# Binder Design Against a PemK/MazF Family Toxin

The target was a PemK/MazF family toxin of a type II toxin-antitoxin system, from Candidatus Diapherotrites archaeon.

Target sequence: MTQKTSLNYEQGQLAVADVLFSNQVGIKRRPVLVISRAEFNEHADDLILLRISSSPARARFDVNLSNEDVIGGELKTTSSIMVDFPATLQKDLVVKIVGKISEQKLAEVKQKMRELYGL

Starting binder sequence: MSEEERLLIERFRLILEFVAKKERALELIEEFPDEEVREKAEEKYEEARDLQDDAIMAAVFGDDSNVEDDIESYREMIRLLAEVFEILEEGA

Modelled complex:
Amino acid sequence: MTQKTSLNYEQGQLAVADVLFSNQVGIKRRPVLVISRAEFNEHADDLILLRISSSPARARFDVNLSNEDVIGGELKTTSSIMVDFPATLQKDLVVKIVGKISEQKLAEVKQKMRELYGL
Amino acid sequence: MSEEERLLIERFRLILEFVAKKERALELIEEFPDEEVREKAEEKYEEARDLQDDAIMAAVFGDDSNVEDDIESYREMIRLLAEVFEILEEGA
Repeated sequence: MTQKTSLNYEQGQLAVADVLFSNQVGIKRRPVLVISRAEFNEHADDLILLRISSSPARARFDVNLSNEDVIGGELKTTSSIMVDFPATLQKDLVVKIVGKISEQKLAEVKQKMRELYGL
Repeated sequence: MSEEERLLIERFRLILEFVAKKERALELIEEFPDEEVREKAEEKYEEARDLQDDAIMAAVFGDDSNVEDDIESYREMIRLLAEVFEILEEGA
């Protein structure tokens, strides 16, 4: 039986968030990669994430992301995970989870994070 | 290590510090018995949250940003949280 093992976010999930601009003209939706672990996500009001670009990887710490790397969802275009572009996001701004990256791709992301951040 | 890499590492460090302090500040506010002190602390906490929302919009969702602007924003968020801790300490 495939079931959700957590009522919370997991590392490697692709999330879509709505953010109201300060002028409140519109809402932008963009996929982001959750990199904070489930233990942190369960406890905190925030997620730690990496920005995803709709362009292929171009920089040293970019990781290519294609549809073959995504489980339970699809990307519009070949994209890249920007390991050098972390941010935090309040959980209540997440609209939905649109998939998860493969364990192999997540391992690639983690390796780049270790290289850059000394983890 | 390049100057750019040092700034990237500093930004990540500040993000982690901010999230930890934000969570601690909220816990202390929610447990604080004096309503007047709690309200003052909440006002300052919300200033940090507003700045976080602006930073997310600028950094992640398609606006122009650079690592130095992010660093400045997270440092200011952390300063605002430090004021929350001071308000609660003085009111204890």

The structures and binding effects described here are all computed estimates, and only experiments could confirm them.

## The end of helix 2

The first mutant changed valine 60 to leucine, near the end of the binder's helix 2. In the starting design, Val60 made only light contact with the target's Arg30, Val32, Leu49, Arg51 and Ala87. Binding to the target was predicted to be enhanced by the mutation, so Leu60 entered the parent sequence. The leucine packed more firmly against the target's Arg30 and Val32, and its backbone hydrogen-bonded to Arg30. The likely reason is size: a longer apolar side chain covers more of this patch.

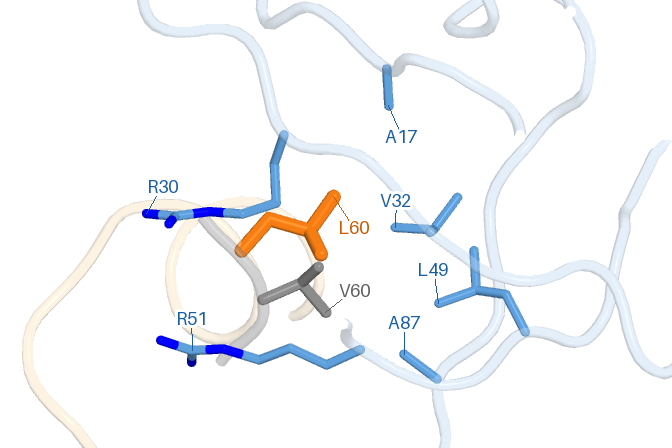
Close-up of valine 60 to leucine, with the old side chain in gray, the new one in orange and the target's Ala17, Arg30, Val32, Leu49, Arg51 and Ala87 in blue. These views use one predicted model apiece and draw its polar contacts as dashes; the text follows the consensus of the predictions, so the two can differ.

One residue back, alanine 59 was mutated to isoleucine. Ala59 packed against the target's Phe85, and its backbone hydrogen-bonded to the target's Arg51. The mutation was predicted to weaken binding to the target severely, and alanine was kept. Ile59 held both contacts and added one with the target's Ala87, while binder residues Phe18 and Gln52 lost their packing on Thr88. These shifts are too modest to explain so large a drop.

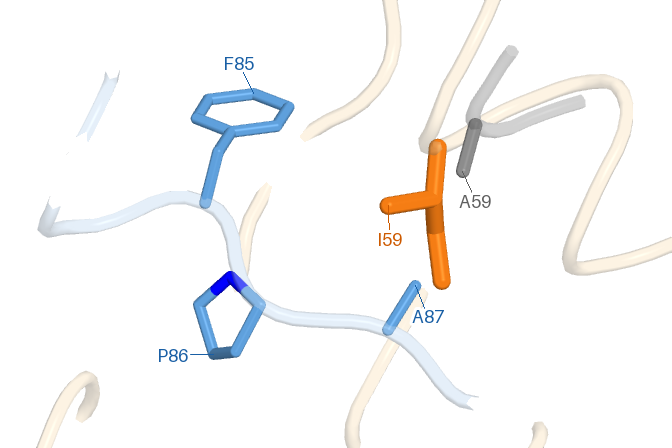
Close-up of alanine 59 to isoleucine, with the target's Phe85, Pro86 and Ala87.

## The middle of helices 1 and 2

The next mutant paired phenylalanine 12 to alanine, in helix 1, with aspartate 53 to glutamate, in helix 2. Phe12 packed against the target's Pro86, Met113 and Tyr117, while Asp53 hydrogen-bonded to Gln90. Were the binder to take on both mutations, the expected result would be a heavy loss of binding, so neither was carried forward. The model gave no reliable placement for this mutant, so its new contacts are unknown. Alanine is far too small to fill the space of a phenylalanine ring, which probably contributed, but the pair cannot be separated here.

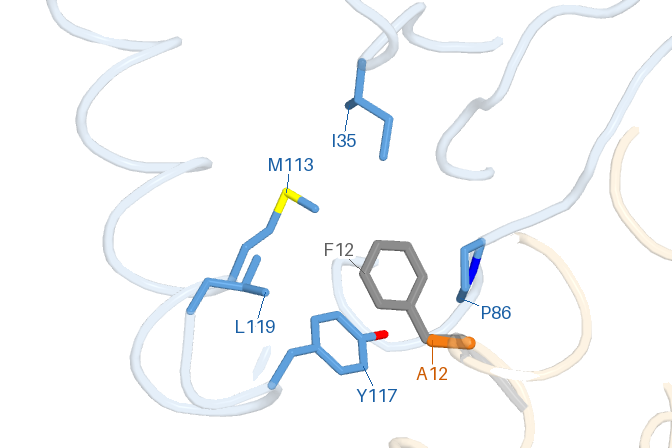
Close-up of phenylalanine 12 to alanine, laid onto the earlier design's placement, with the target's Ile35, Pro86, Met113, Tyr117 and Leu119.

Methionine 57 to arginine came next, also in helix 2. Met57 packed against the target's Val19 and Phe21. The predicted effect on the binder's hold on the target was neither tighter nor looser, and methionine stayed in the parent sequence. Arg57 kept both contacts, and its side chain gained a hydrogen bond to the backbone of the target's Leu20. The long arginine side chain could probably cover the same apolar residues as methionine, with its charge doing no evident harm.

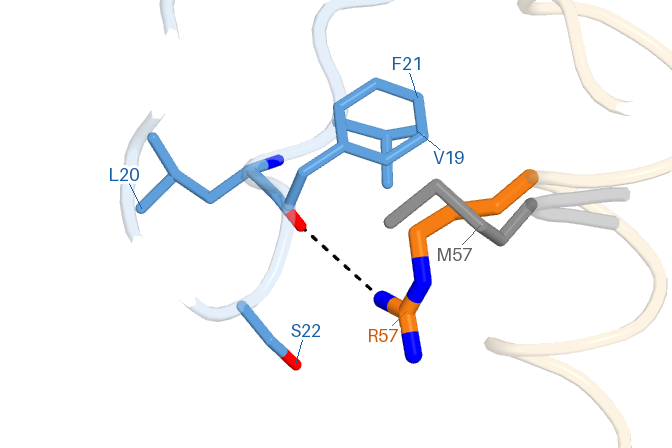
Close-up of methionine 57 to arginine, with the target's Val19, Leu20, Phe21 and Ser22.

## Along both helices

Near the start of helix 1, leucine 8 was mutated to aspartate. Leu8 packed against the target's Asp84 and Leu116. This mutation was predicted to lower binding, and leucine was retained. Asp8 still touched Leu116 but now sat close to the target's Asp84, as did the binder's own Glu4. Repulsion between like charges is the probable cause.

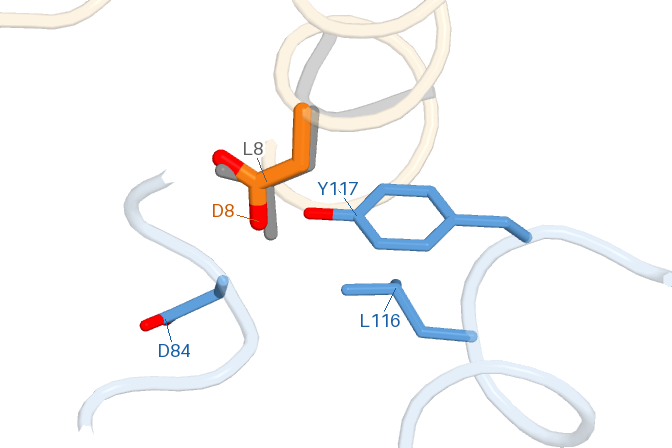
Close-up of leucine 8 to aspartate, with the target's Asp84, Leu116 and Tyr117.

Another double mutant changed lysine 22 to valine, towards the far end of helix 1, and phenylalanine 61 to glutamine, at the end of helix 2. Lys22 formed a salt bridge with the target's Asp46, and the binder's Phe61 packed against Val19, Lys28, Arg29 and Arg30. Relative to the parent sequence, the pair was predicted to weaken the association greatly, so both original residues remained. No dependable arrangement of the complex emerged. Valine cannot form a salt bridge with Asp46, and glutamine offers less apolar surface than phenylalanine; either change could have contributed.

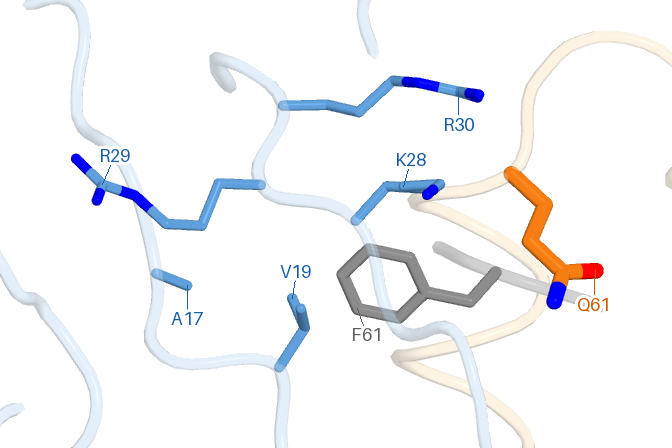
Close-up of phenylalanine 61 to glutamine, with the target's Ala17, Val19, Lys28, Arg29 and Arg30.

Isoleucine 9 to leucine, in helix 1, was then combined with methionine 57 to aspartate, in helix 2. Ile9 packed against the target's Tyr117, and Met57 against Val19 and Phe21. Binding was predicted to be diminished by the combination, and the parent sequence did not change. Leu9 preserved the contact with Tyr117. Asp57 gained a salt bridge with the target's Lys28 but lost Val19, and contacts made by the binder's Asp53, Ala59 and Tyr74 also disappeared. Perhaps the short, charged aspartate gave up more apolar contact than its salt bridge repaid, though the mutations were not tested apart.

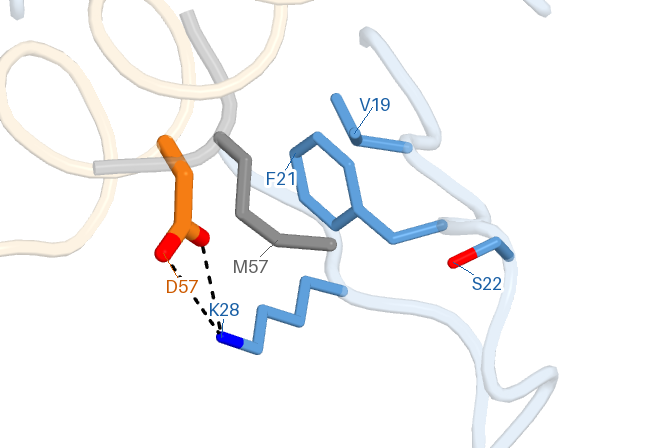
Close-up of methionine 57 to aspartate, with the target's Val19, Phe21, Ser22 and Lys28.

Position 59 was revisited with alanine 59 to tyrosine. As before, Ala59 packed against the target's Phe85 while its backbone hydrogen-bonded to Arg51. The mutation was predicted to weaken binding to the target, and alanine was kept again. Tyr59 retained the backbone bond, and its side chain hydrogen-bonded to the backbones of Arg51 and Phe85 and packed against both residues, Pro86 and Ala87. Yet the binder's Gln52, Asp53 and Phe61 each lost a contact. The bulky ring may have displaced its neighbors, offsetting its own gains.

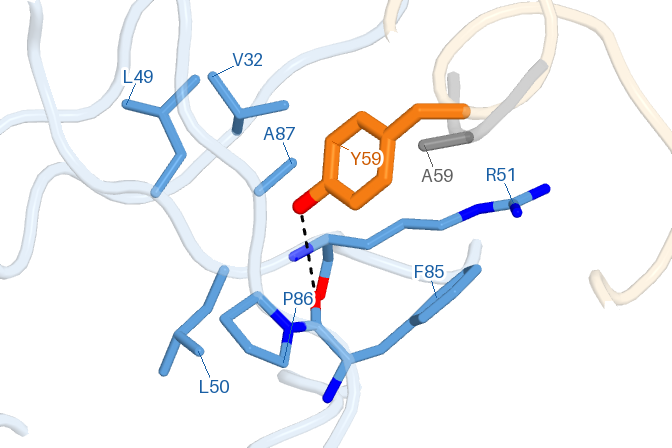
Close-up of alanine 59 to tyrosine, with the target's Val32, Leu49, Leu50, Arg51, Phe85, Pro86 and Ala87.

In helix 1, arginine 11 to leucine was joined with phenylalanine 12 to valine. The side chain of Arg11 hydrogen-bonded to the backbone of the target's Asp84, and Phe12 packed against Pro86, Met113 and Tyr117. Were the binder to take on this pair, the expected result would be a large loss of binding, so both residues were left alone. The model could not place the mutant reliably. Leucine cannot make a side-chain hydrogen bond, and valine is smaller than phenylalanine and lacks its ring; this mutant does not show which mattered more.

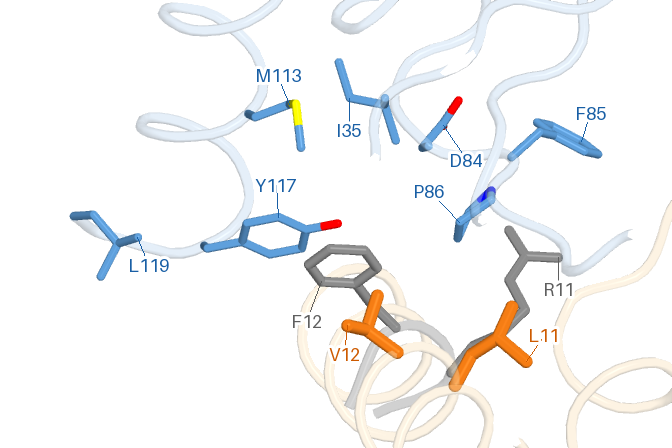
Close-up of phenylalanine 12 to valine and arginine 11 to leucine, with the target's Ile35, Asp84, Phe85, Pro86, Met113, Tyr117 and Leu119.

## The apolar faces of helices 1 and 2

The next mutant carried isoleucine 15 to valine, in helix 1, and isoleucine 56 to leucine, in helix 2. Ile15 packed against the target's Pro86, and Ile56 against Leu89. The predicted effect on the binder's hold on the target was tighter, and both mutations joined Leu60 in the parent sequence. Val15 lightly touched the target's Ile48, Pro86 and Thr88, while Leu56 lightly touched Val19, Leu49, Ala87, Thr88, Leu89 and Leu93. Elsewhere, the binder's Arg11 regained packing on Phe85 and Gln52 gained a hydrogen bond to Thr88. Both positions stayed apolar, which suits these surroundings, but the benefit cannot be assigned to either one.

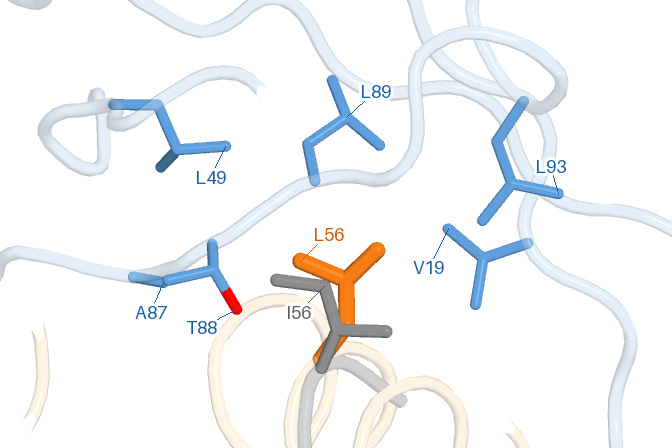
Close-up of isoleucine 56 to leucine, with the target's Val19, Leu49, Ala87, Thr88, Leu89 and Leu93.

## Helix 1 residues 11 and 12, and helix 2 residue 59

Arginine 11 to leucine was now tried alone. In the updated parent sequence, the Arg11 side chain hydrogen-bonded to the backbone of the target's Asp84 and packed against Phe85. This mutation was predicted to lower binding sharply, and arginine was kept. Leu11 packed against the target's Pro86 instead, with the hydrogen bond gone. Losing that polar contact is the likeliest reason, since leucine has nothing to replace it.

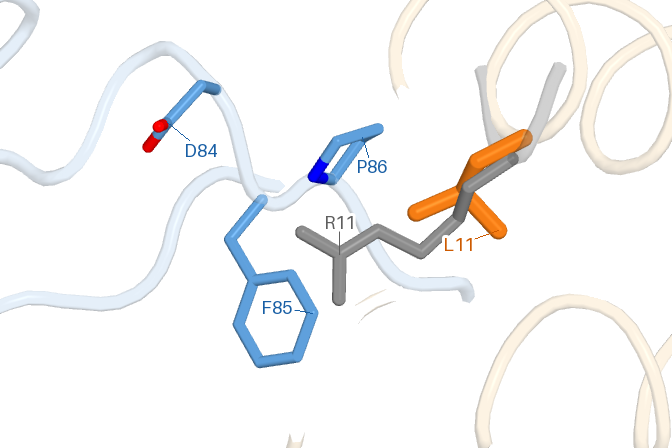
Close-up of arginine 11 to leucine, with the target's Asp84, Phe85 and Pro86.

Phenylalanine 12 to isoleucine followed, also alone. Phe12 packed against the target's Pro86, Met113 and Tyr117. Relative to the parent sequence, the mutation was predicted to weaken the association greatly, and phenylalanine stayed. Ile12 touched Pro86, Leu116 and Tyr117 but lost Met113. The salt bridge between the binder's Arg49 and the target's Asp92 was also lost. Apolar character alone seems insufficient here; the size and aromatic ring of phenylalanine probably matter.

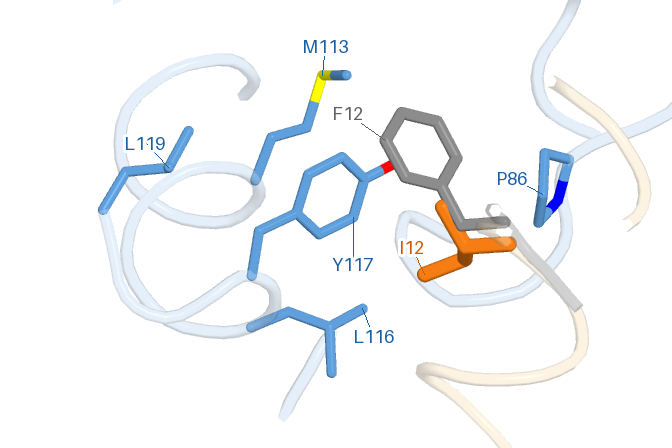
Close-up of phenylalanine 12 to isoleucine, with the target's Pro86, Met113, Leu116, Tyr117 and Leu119.

Alanine 59 to isoleucine was then tested again, now with Val15 and Leu56 present. Ala59 still packed against the target's Phe85, and its backbone still hydrogen-bonded to Arg51. Binding was predicted to be essentially unaffected, and alanine remained in the parent sequence. Ile59 kept the backbone bond but lost Phe85, while the binder's Val15 gained packing on Ala87 and Lys22 a hydrogen bond to Gln90. The different background may have altered how well the larger side chain was tolerated, but the contacts do not settle the matter.

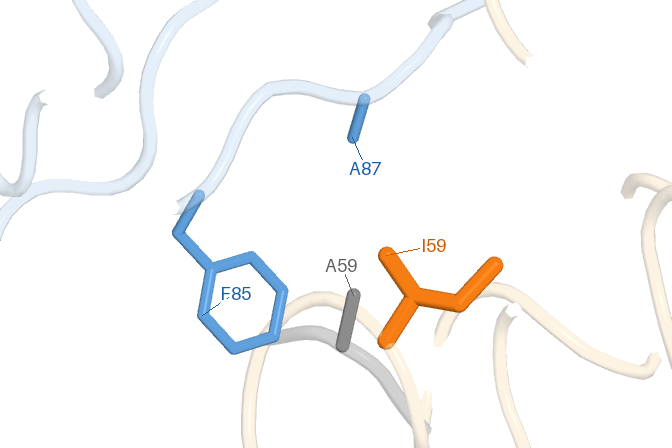
Close-up of alanine 59 to isoleucine, with the target's Phe85 and Ala87.

## The far half of helix 1 and the center of helix 2

Valine 19 to glycine, in helix 1, was paired with serine 65 to proline, in the loop after helix 2. The binder's Val19 packed against the target's Phe40, Ile48 and Thr88, and Ser65 against Phe85. Together the mutations were predicted to weaken binding to the target severely, and neither was adopted. Pro65 kept its contact, whereas Gly19 only grazed Phe40. Glycine has no side chain to fill the space left by valine, a plausible cause, although the proline may also have contributed.

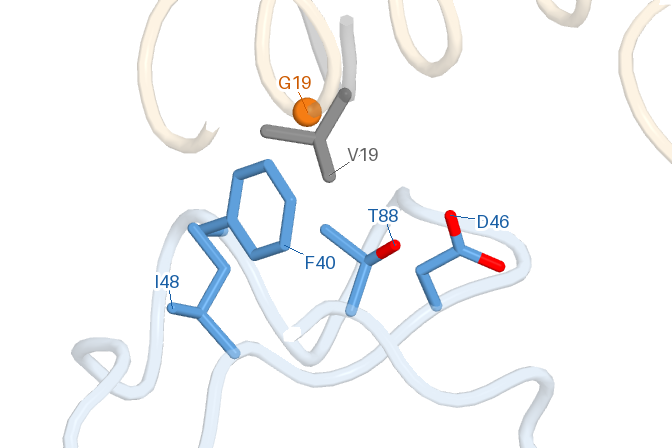
Close-up of valine 19 to glycine, with the target's Phe40, Asp46, Ile48 and Thr88.

Glutamine 52 to glutamate was a single mutation in helix 2. Gln52 hydrogen-bonded to the target's Asp46 and Thr88 and packed against Gln90. Were the binder to take it on, the expected result would be a heavy loss of binding, so glutamine was retained. The modelled complex was too uncertain to show what Glu52 touched. A negative charge introduced beside Asp46 would probably be repelled.

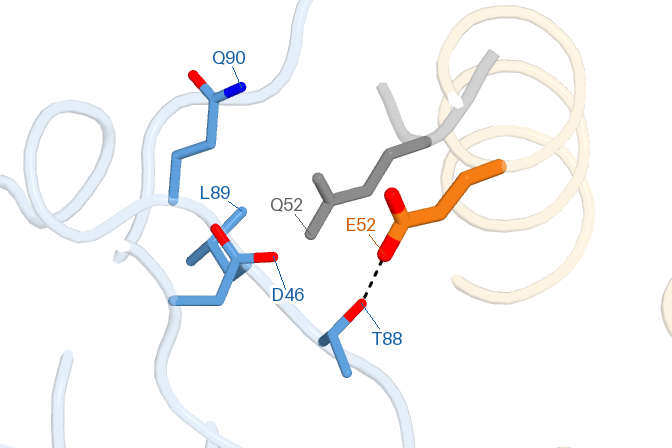
Close-up of glutamine 52 to glutamate, with the target's Asp46, Thr88, Leu89 and Gln90.

Glutamate 23 to lysine, near the end of helix 1, was combined with aspartate 54 to alanine, in helix 2. Glu23 lightly touched the target's Phe40, His43 and Ala44; Asp54 had no lasting contact with the target. The predicted effect on the binder's hold was neither tighter nor looser, and the parent sequence was unchanged. Lys23 packed against His43 and Ala44, and Ala54 remained without a steady contact. Neither original side chain made a salt bridge to the target, which may be why reversing one charge and removing the other mattered little.

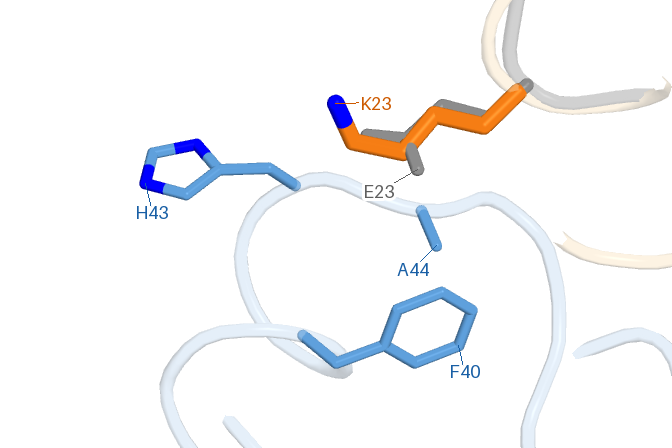
Close-up of glutamate 23 to lysine, with the target's Phe40, His43 and Ala44.

## Anchors at both ends of the helices

Arginine 11 to glutamine, in helix 1, was combined with phenylalanine 61 to glutamate, in helix 2. Arg11 held the backbone of the target's Asp84 and packed against Phe85, while the binder's Phe61 packed against Val19, Lys28, Arg29 and Arg30. The pair was predicted to lower binding sharply, and both original residues stayed. Gln11 packed against Pro86 without the hydrogen bond, and Glu61 touched only the target's Phe21, forming no salt bridge with the nearby basic residues. The lost contacts at both positions fit the result, but their shares are unknown.

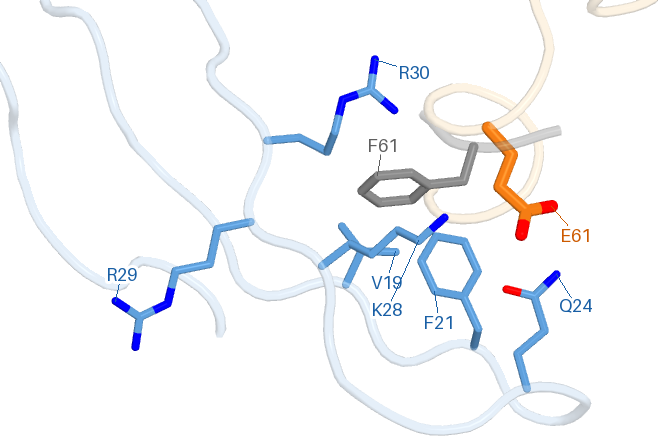
Close-up of phenylalanine 61 to glutamate, with the target's Val19, Phe21, Gln24, Lys28, Arg29 and Arg30.

Phenylalanine 12 to asparagine was joined with tyrosine 45 to phenylalanine, at the start of helix 2. Phe12 packed against the target's Pro86, Met113 and Tyr117, while Tyr45 only brushed Asp45. Relative to the parent sequence, the pair was predicted to weaken the association greatly, and neither mutation was kept. No trustworthy placement was obtained. Asparagine is small and polar, a poor substitute for an aromatic ring in a largely apolar setting, though the change at Tyr45 was not isolated.

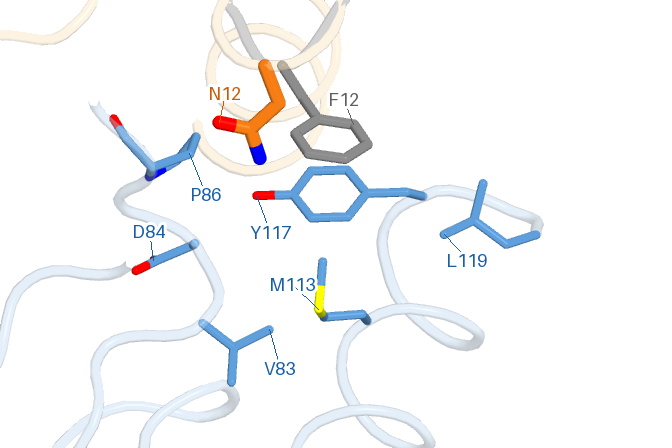
Close-up of phenylalanine 12 to asparagine, laid onto the earlier design's placement, with the target's Val83, Asp84, Pro86, Met113, Tyr117 and Leu119.

The best design by prediction was therefore the starting sequence with valine 60 to leucine, isoleucine 15 to valine and isoleucine 56 to leucine.

Final binder sequence: MSEEERLLIERFRLVLEFVAKKERALELIEEFPDEEVREKAEEKYEEARDLQDDALMAALFGDDSNVEDDIESYREMIRLLAEVFEILEEGA

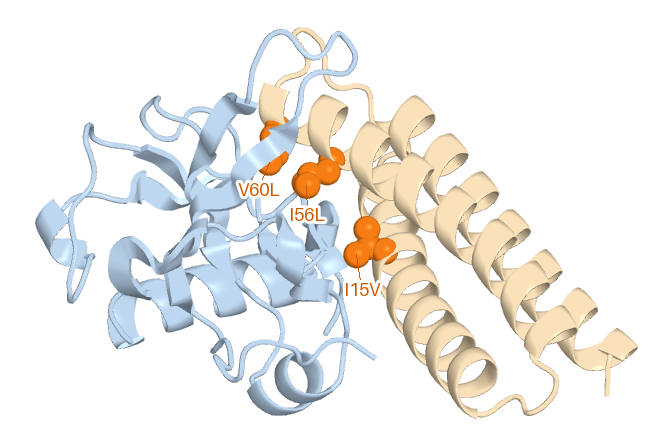
The whole final complex, with the target in pale blue, the binder in pale orange and the side chains that differ from the start as orange spheres.

## What this target wants from a binder

The predictions favor two helices that combine apolar packing with a few well-placed polar contacts. In helix 1, position 12 calls for phenylalanine against the target's Pro86, Met113 and Tyr117: isoleucine alone was predicted to be much worse, and the mutants with alanine, valine or asparagine, each paired with another change, fared no better. Position 11 favors arginine, which reaches the backbone of Asp84; leucine alone was costly. Position 8 should avoid negative charge near Asp84.

In helix 2, glutamine suits position 52, where glutamate was strongly disfavored beside Asp46. Leucine at position 60 improved the predicted fit with Arg30 and Val32. Valine at 15 and leucine at 56 helped as a pair. Position 59 is best left as alanine, since tyrosine was worse and isoleucine ranged from much worse to neutral depending on the background. Position 57 tolerates methionine or arginine; aspartate looked poor, but only alongside a change at Ile9.

Lys22, Val19 and Phe61 of the binder appear valuable for their contacts, yet each was altered only in combination, so their individual importance remains unproven. Glu23 and Asp54 seem open to change, at least together. Overall, the predictions advise preserving the aromatic and arginine anchors of helix 1, keeping apolar side chains against the apolar patches, and avoiding new negative charge near the target's Asp46 and Asp84.